User: What chemical problem does this site pose for a nanobody? The target is a sugar 3,4-ketoisomerase QdtA cupin domain-containing protein from Larkinella.

Target sequence: MATLYTLKSVKDQITELEKLTGLSFQRSYLIYKVPPGQLRGQHRHQNNHSILFCLTGTVTVFVQSAGCDAFYHLNNPNQALHLIPSDWRLLYDFSPDCIVLALASDLYSRLDYISEPYRPVLLPDKESVLN

Starting nanobody: EVQVVESGGGLVQPGGSLRLSCAASGFTSSGSRIQYAWYRQAPGNQHERVAIISNLNIMIYRDSVKGRFTISRDNAKNTGYLQMNSLKSEDTAVYYCATIDLGDDPFDNVEPYWGQGTQVTVSS

This is the structural model for those sequences.
Amino acid sequence: MATLYTLKSVKDQITELEKLTGLSFQRSYLIYKVPPGQLRGQHRHQNNHSILFCLTGTVTVFVQSAGCDAFYHLNNPNQALHLIPSDWRLLYDFSPDCIVLALASDLYSRLDYISEPYRPVLLPDKESVLN
Amino acid sequence: EVQVVESGGGLVQPGGSLRLSCAASGFTSSGSRIQYAWYRQAPGNQHERVAIISNLNIMIYRDSVKGRFTISRDNAKNTGYLQMNSLKSEDTAVYYCATIDLGDDPFDNVEPYWGQGTQVTVSS
């Protein structure tokens, strides 16, 4: 089940996260300049844990666990969303200026990815601005 | 060369139905990796997203059309569809299809290919 943290540290966010989660992080990557209408994620993992930050702008993260669905609206860089491997995630409604930083517990492996959601996914939509 | 062509627009009365088609061609991979999105624009307004269907059949609808519109796709024909039921005057707009070939790398920024638009007019 995913957990949304509001970090208290202004200087030691990684240390705070390691204490909160017990994880060590092996890599990071950015998601930015996502074209209008594009979705990201659409998977879960066998082993990898992820932490998502929205550094600027906004994004909605839909999370589907085996037993429930949840929505997280990330709009502040002090919000850290921890996704455990079993959390199937979909990122959508990126604002034009949105930058997501992801931290990952494992090195990248295509074999770690599981694309099938637990249940069919139908989501509410916000009006998008396409200029 | 990638081409996107919308069809199926027209004039209908309130409560009527239309089915829009979005024929995509010229992609290098199978249609199983294509995302379809429908947008609309009424005069004086910005484009608004109506519905999206992803390559995994994940669907997003604008709240005002949810329950009345159904997005679908047919990979064998490289075609996306928008079934529009219970049409209202506020649905009057030019409807545009956008297609994205997602490819193998989920982090690639691939620009959408747009169709020319098809007019939908709902009036009594």

Advisor: The site combines strands bearing hydrophobic side chains with loops rich in polar groups, so a binder must cover the former while supplying hydrogen bonds to the latter. All structures and outcomes here are computed, and none has been checked by experiment. Numbering is sequential along each chain and follows no antibody scheme.

User: The starting nanobody is the first baseline. What does M59L do in its CDR2?

Advisor: M59 only grazes target L123. With leucine, predicted affinity is far higher, and this design becomes the baseline. The L59 backbone hydrogen-bonds to the backbone of target V121 and L123. Binder Y61, N109 and V110 also gain contacts with target L122, P35 and Q38, respectively. Leucine probably helps CDR2 settle alongside the target strand.

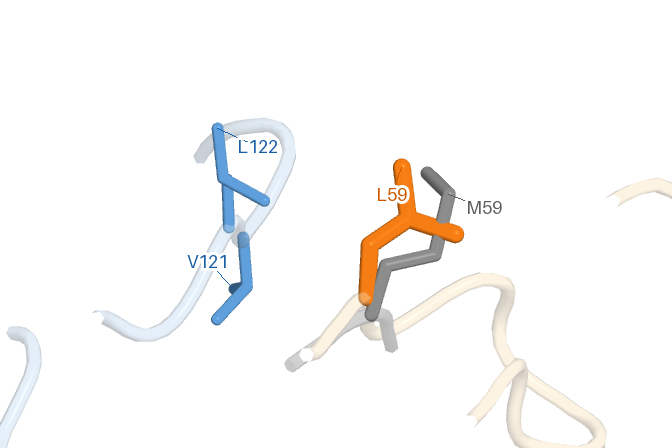
M59L beside target V121 and L122, with the old side chain gray, the new one orange and target residues blue. Dashes in these pictures mark polar contacts in a single prediction; only those that persist from model to model count as bonds in the text.

User: What about D108R in CDR3?

Advisor: D108 lightly brushes target Q38 and R40. The substitution is predicted to be advantageous and joins the baseline. R108 makes a backbone hydrogen bond to target Q38. No salt bridge appears, so the benefit may come from how the loop sits.

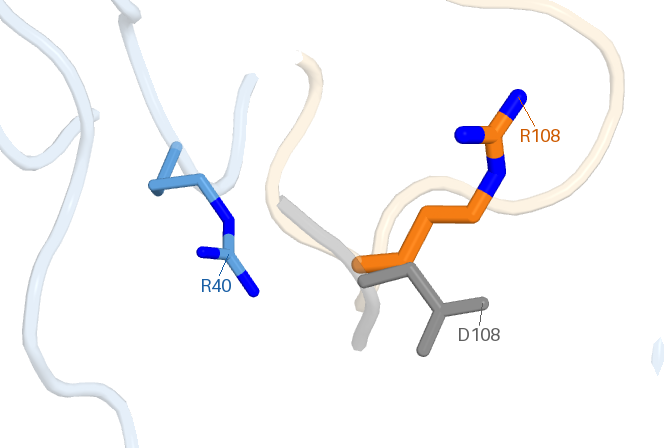
D108R near target R40.

User: How does N109L fare?

Advisor: N109 hydrogen-bonds to target R40 and the backbone of Y32 and K33, while resting against P35. Predicted affinity falls sharply with leucine, so the baseline stands. L109 lies against target V34, P35 and R40, and binder I58 loses target L39. Leucine is similar in size to asparagine but lacks its amide, and hydrophobic contact apparently cannot repay the missing hydrogen bonds.

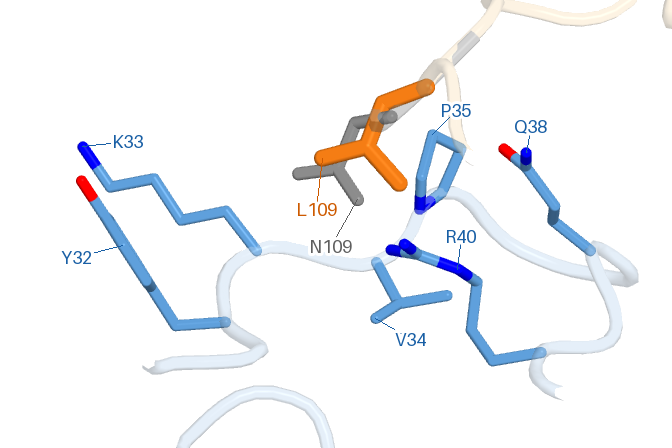
N109L among target Y32, K33, V34, P35 and R40.

User: And L56G together with I58T?

Advisor: L56 contacts target Q42 and S115, while I58 sits among target L39, W88, L90, V121 and L123. The calculation disfavors this CDR2 pair, and neither is kept. G56 scarcely reaches Q42, and T58 retains only L90, V121 and L123. Removing a side chain and putting a hydroxyl in a hydrophobic patch could each be costly, but their effects cannot be separated here.

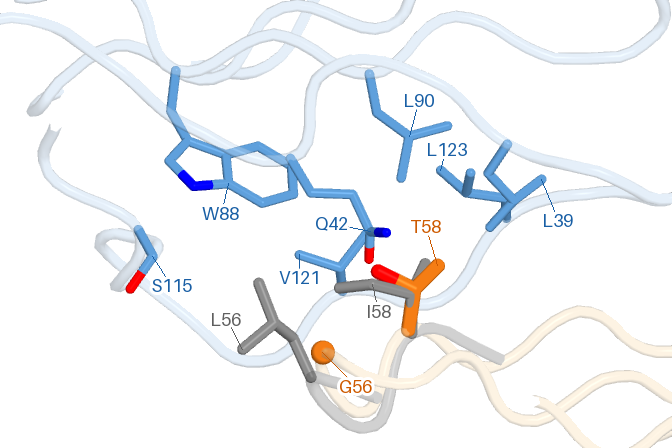
L56G and I58T with target L39, Q42, W88, L90, S115, V121 and L123.

User: What happens with Q35M in CDR1 and F107W in CDR3?

Advisor: Q35 hydrogen-bonds to the backbone of target G37. F107 touches target Y29 and Y113, and its backbone bonds to R40. This design is predicted to be very damaging and is set aside. Those contacts give way to M35 against target L39 and W107 against target H43, and binder R108 loses its bond to Q38. Methionine's lack of an amide, tryptophan's bulk or both may be responsible.

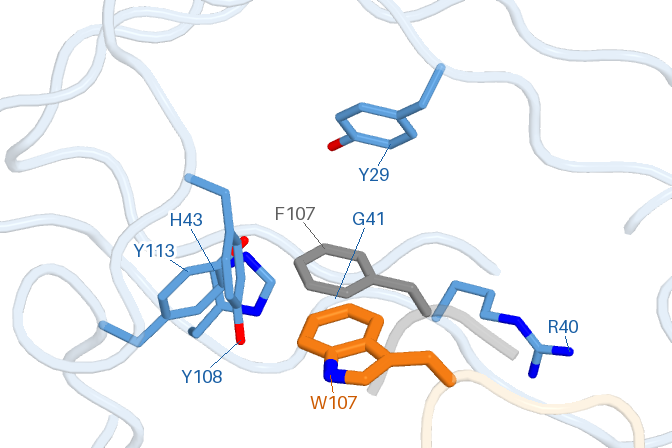
F107W with target Y29, R40, H43, Y108 and Y113.

User: What does V110L do?

Advisor: V110, in CDR3, makes a backbone hydrogen bond to target Q38. Predicted affinity is lower with leucine, so valine stays. L110 loses that bond and only skims target P35 and Q38. The side chain may matter through its influence on the shape of the surrounding loop.

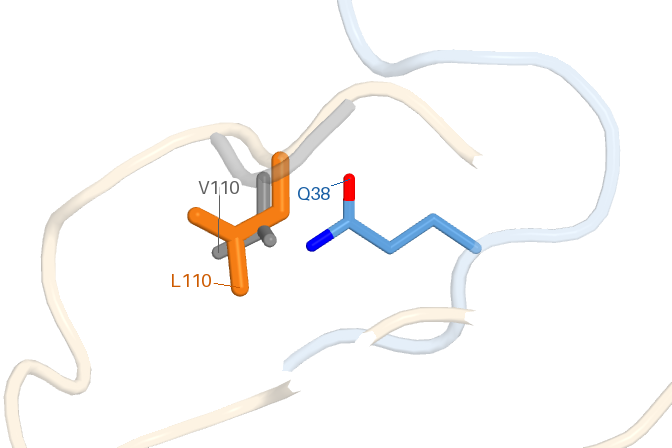
V110L beside target Q38.

User: How about S54R with Y61R, both in CDR2?

Advisor: S54 hydrogen-bonds to target Q42, and Y61 leans on target L122. The pair is strongly disfavored by the calculation, leaving the baseline unchanged. The nanobody cannot be placed reliably, so there are no new contacts to describe. Long, charged side chains may fit poorly here, though neither can be blamed individually.

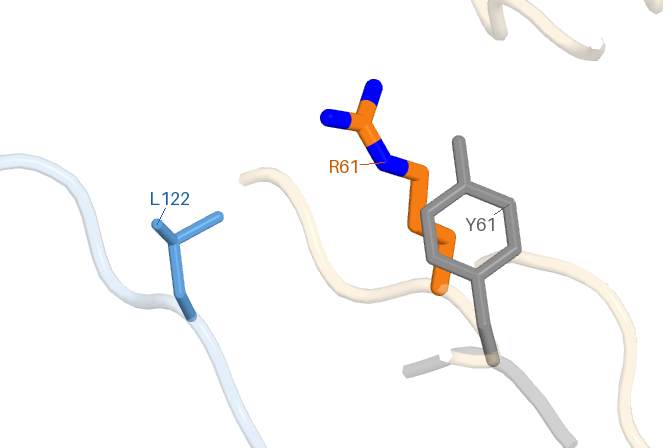
Y61R next to target L122.

User: What about L59V?

Advisor: L59 pairs its backbone with target V121 and L123 and also contacts L122. Predicted affinity falls steeply, and leucine is retained. V59 makes only glancing contact with V121 and L123, while neighboring binder I58 loses target L39 and L123. Since methionine also lacks the backbone pairing, leucine's particular shape seems to matter more than hydrophobicity alone.

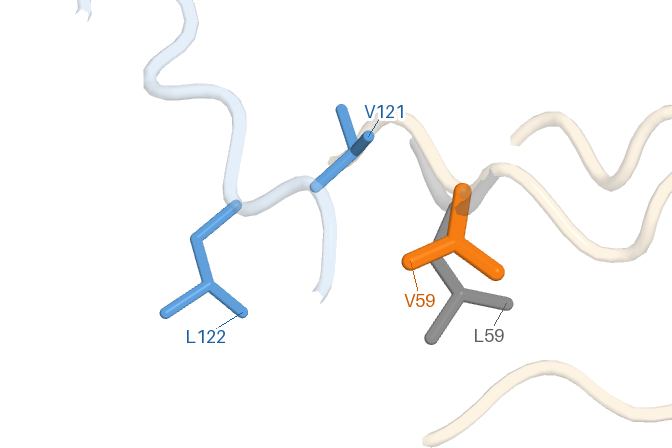
L59V beside target V121 and L122.

User: And I58V combined with I100L?

Advisor: I58 occupies the patch formed by target L39, W88, L90, V121 and L123, and I100 in CDR3 touches target Q38. Predicted affinity rises, and both substitutions enter the baseline. V58 keeps the patch except for W88, L100 still touches Q38, and binder F107 loses target Y113. These contacts do not explain the gain, and neither substitution can be credited alone.

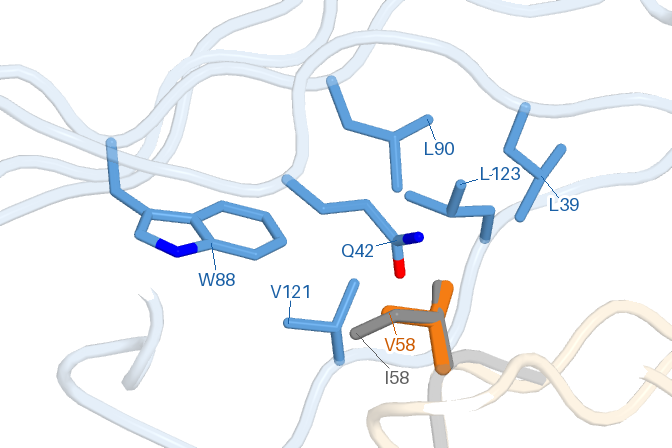
I58V among target L39, W88, L90, V121 and L123.

User: What is the effect of S54T?

Advisor: S54 offers a hydrogen bond to target Q42. Threonine is predicted to be damaging and is not carried forward. T54 keeps the bond and adds packing against Q42, but binder Q35 and I52 lose target G37, and V58 loses target L39. The extra methyl group may nudge nearby residues away from the target loop.

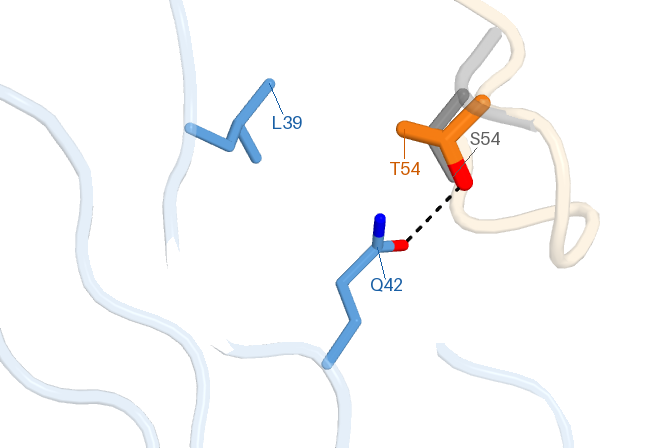
S54T near target L39 and Q42.

User: How does Q35S with N109Y compare?

Advisor: Q35 bonds to the backbone of target G37, while N109 bonds to target Y32, K33 and R40 and touches P35. Predicted affinity is lower, so the baseline holds. S35 has no consistent partner, and Y109 simply rests against K33. The lost hydrogen bonds plausibly outweigh a new salt bridge between binder D104 and target R110, although each substitution's share is unknown.

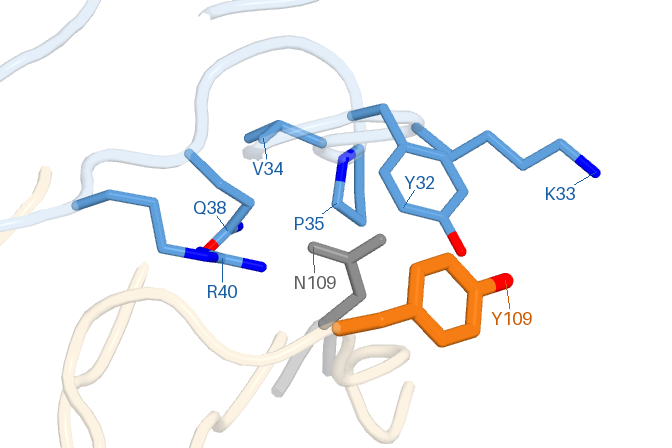
N109Y among target Y32, K33, V34, P35 and R40.

User: What about L56F plus V110T?

Advisor: L56 lies against target Q42 and S115, and the V110 backbone bonds to target Q38. The calculation heavily disfavors this design, and it is dropped. F56 keeps the same partners, but T110 and binder R108 both lose their bonds to Q38. That suggests a disturbed CDR3, without ruling out a cost from phenylalanine.

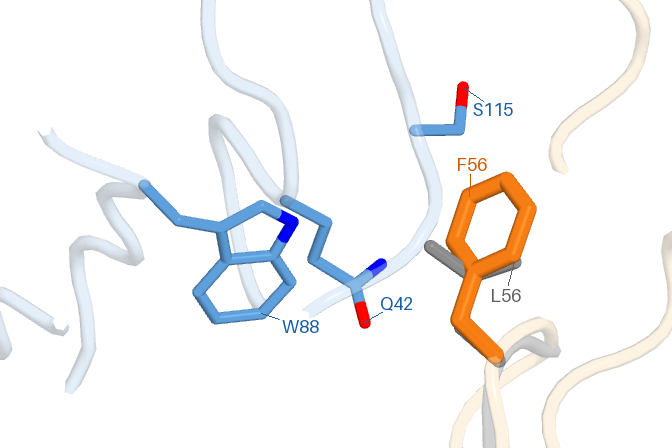
L56F with target Q42, W88 and S115.

User: What does V110L do now that the baseline carries V58 and L100?

Advisor: V110 still bonds through its backbone to target Q38. Here leucine gives much lower predicted affinity, and valine again stays. L110 preserves its own bond this time, but binder Q35, F107 and R108 lose theirs to target G37, R40 and Q38, respectively. Valine thus appears to support a wider network of contacts.

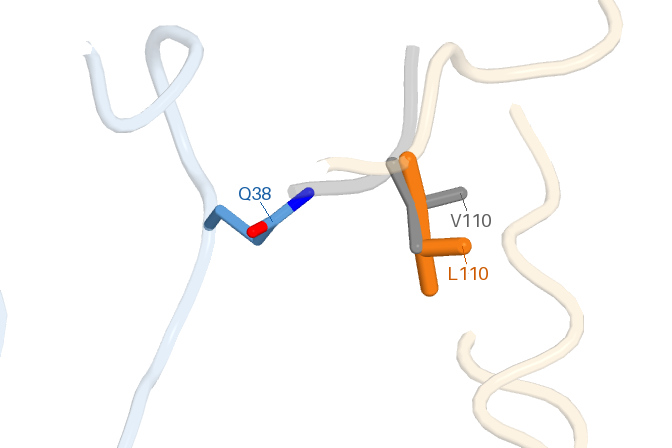
V110L with target Q38.

User: How does V58W fare?

Advisor: V58 sits among target L39, L90, V121 and L123. Tryptophan is predicted to be severely damaging, so valine is kept. No reliable binding arrangement emerges, possibly because the indole is too large for this patch.

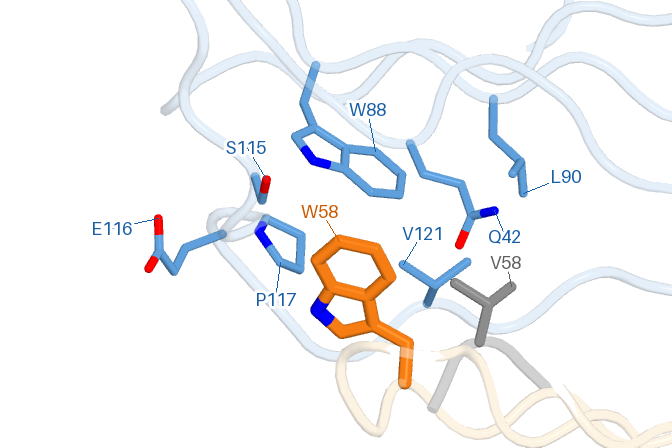
V58W with target Q42, W88, L90, S115 and V121.

User: And N55H together with D104K?

Advisor: N55 in CDR2 hydrogen-bonds to target Q42, and the backbone of D104 in CDR3 bonds to target R110. The pair is predicted to be tolerated, with no clear change, so the baseline remains. H55 hardly meets Q42 and K104 has no stable contact, while binder R49 gains a salt bridge to target E127. Either the lost bonds contribute little or gains elsewhere offset them.

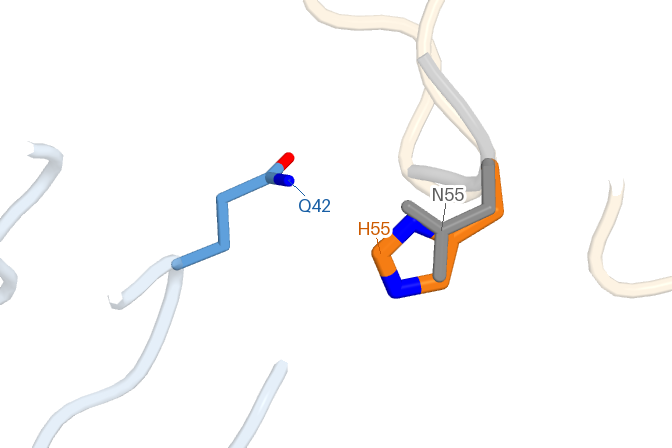
N55H beside target Q42.

User: What happens with P106S?

Advisor: P106, in CDR3, has only faint contact with target R40. Predicted affinity is essentially unchanged, and proline stays in the baseline. S106 gains a backbone hydrogen bond to R40, perhaps balanced by the loss of proline's rigidity.

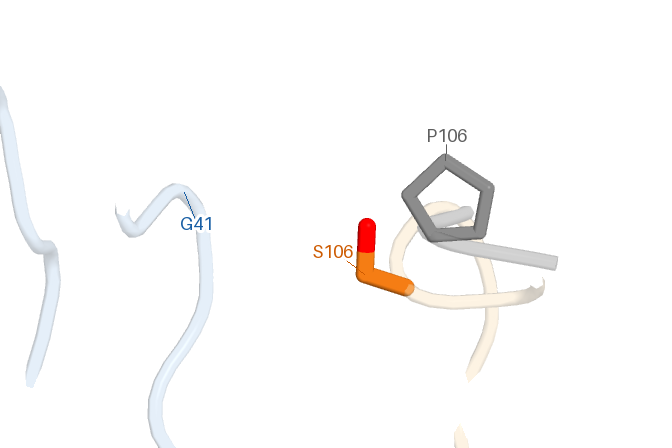
P106S near target G41.

User: How about S54T with F107M?

Advisor: S54 bonds to target Q42, while F107 contacts target Y29 and Y108 and bonds through its backbone to R40. Predicted affinity falls, and neither substitution is adopted. T54 keeps its bond and presses against target L39 and Q42, with the same losses at binder Q35, I52 and V58 as S54T alone. M107 merely brushes Y29. Phenylalanine probably suits these tyrosines better, but threonine could account for the decline by itself.

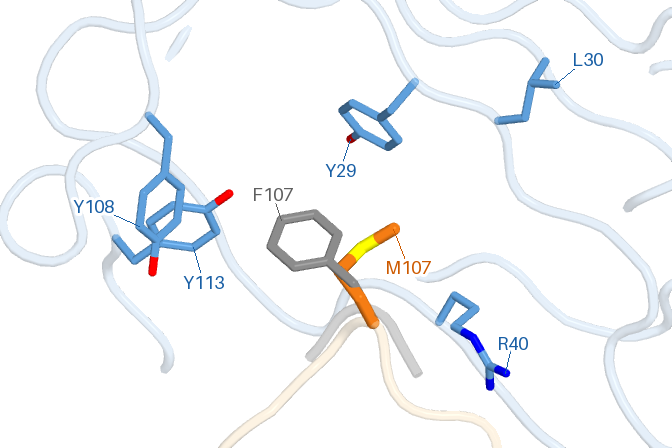
F107M with target Y29, R40, Y108 and Y113.

User: Which design is best overall?

Advisor: The one carrying I58V, M59L, I100L and D108R. Its predicted affinity is far higher than the starting nanobody's, and its interface is modelled with confidence.

Final sequence: EVQVVESGGGLVQPGGSLRLSCAASGFTSSGSRIQYAWYRQAPGNQHERVAIISNLNVLIYRDSVKGRFTISRDNAKNTGYLQMNSLKSEDTAVYYCATLDLGDDPFRNVEPYWGQGTQVTVSS

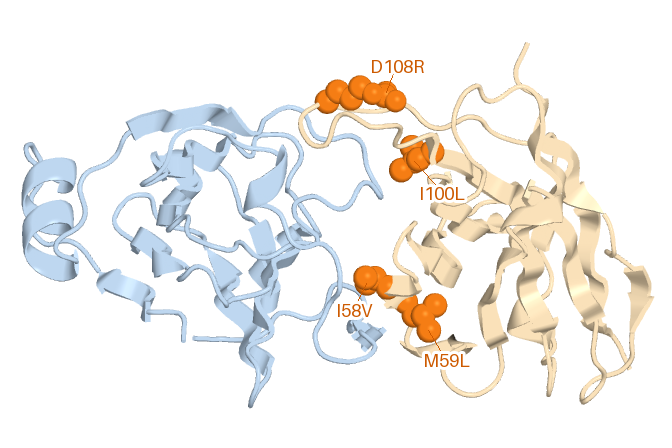
The final complex, with the target pale blue, the binder pale orange and side chains that differ from the start as orange spheres.

User: What does this target want from a binder?

Advisor: The predictions favor a CDR2 whose backbone pairs with target V121 and L123, supported by leucine at binder position 59. Beside it, they favor a compact hydrophobic residue at 58, with valine doing best in combination with L100, and a small serine at 54 facing target Q42.

In CDR3, they favor the N109 amide for the backbone of target Y32 and K33, and R108 and V110 for backbone bonds to target Q38. Binder Q35, L56, Y61 and F107 look worth keeping, although that evidence comes from paired substitutions. Positions 55, 104 and 106 appear more permissive.

The predictions argue against extra bulk at binder positions 54, 58 and 110, methionine or valine at 59, and trading the hydrogen bonds of N109 for hydrophobic contact.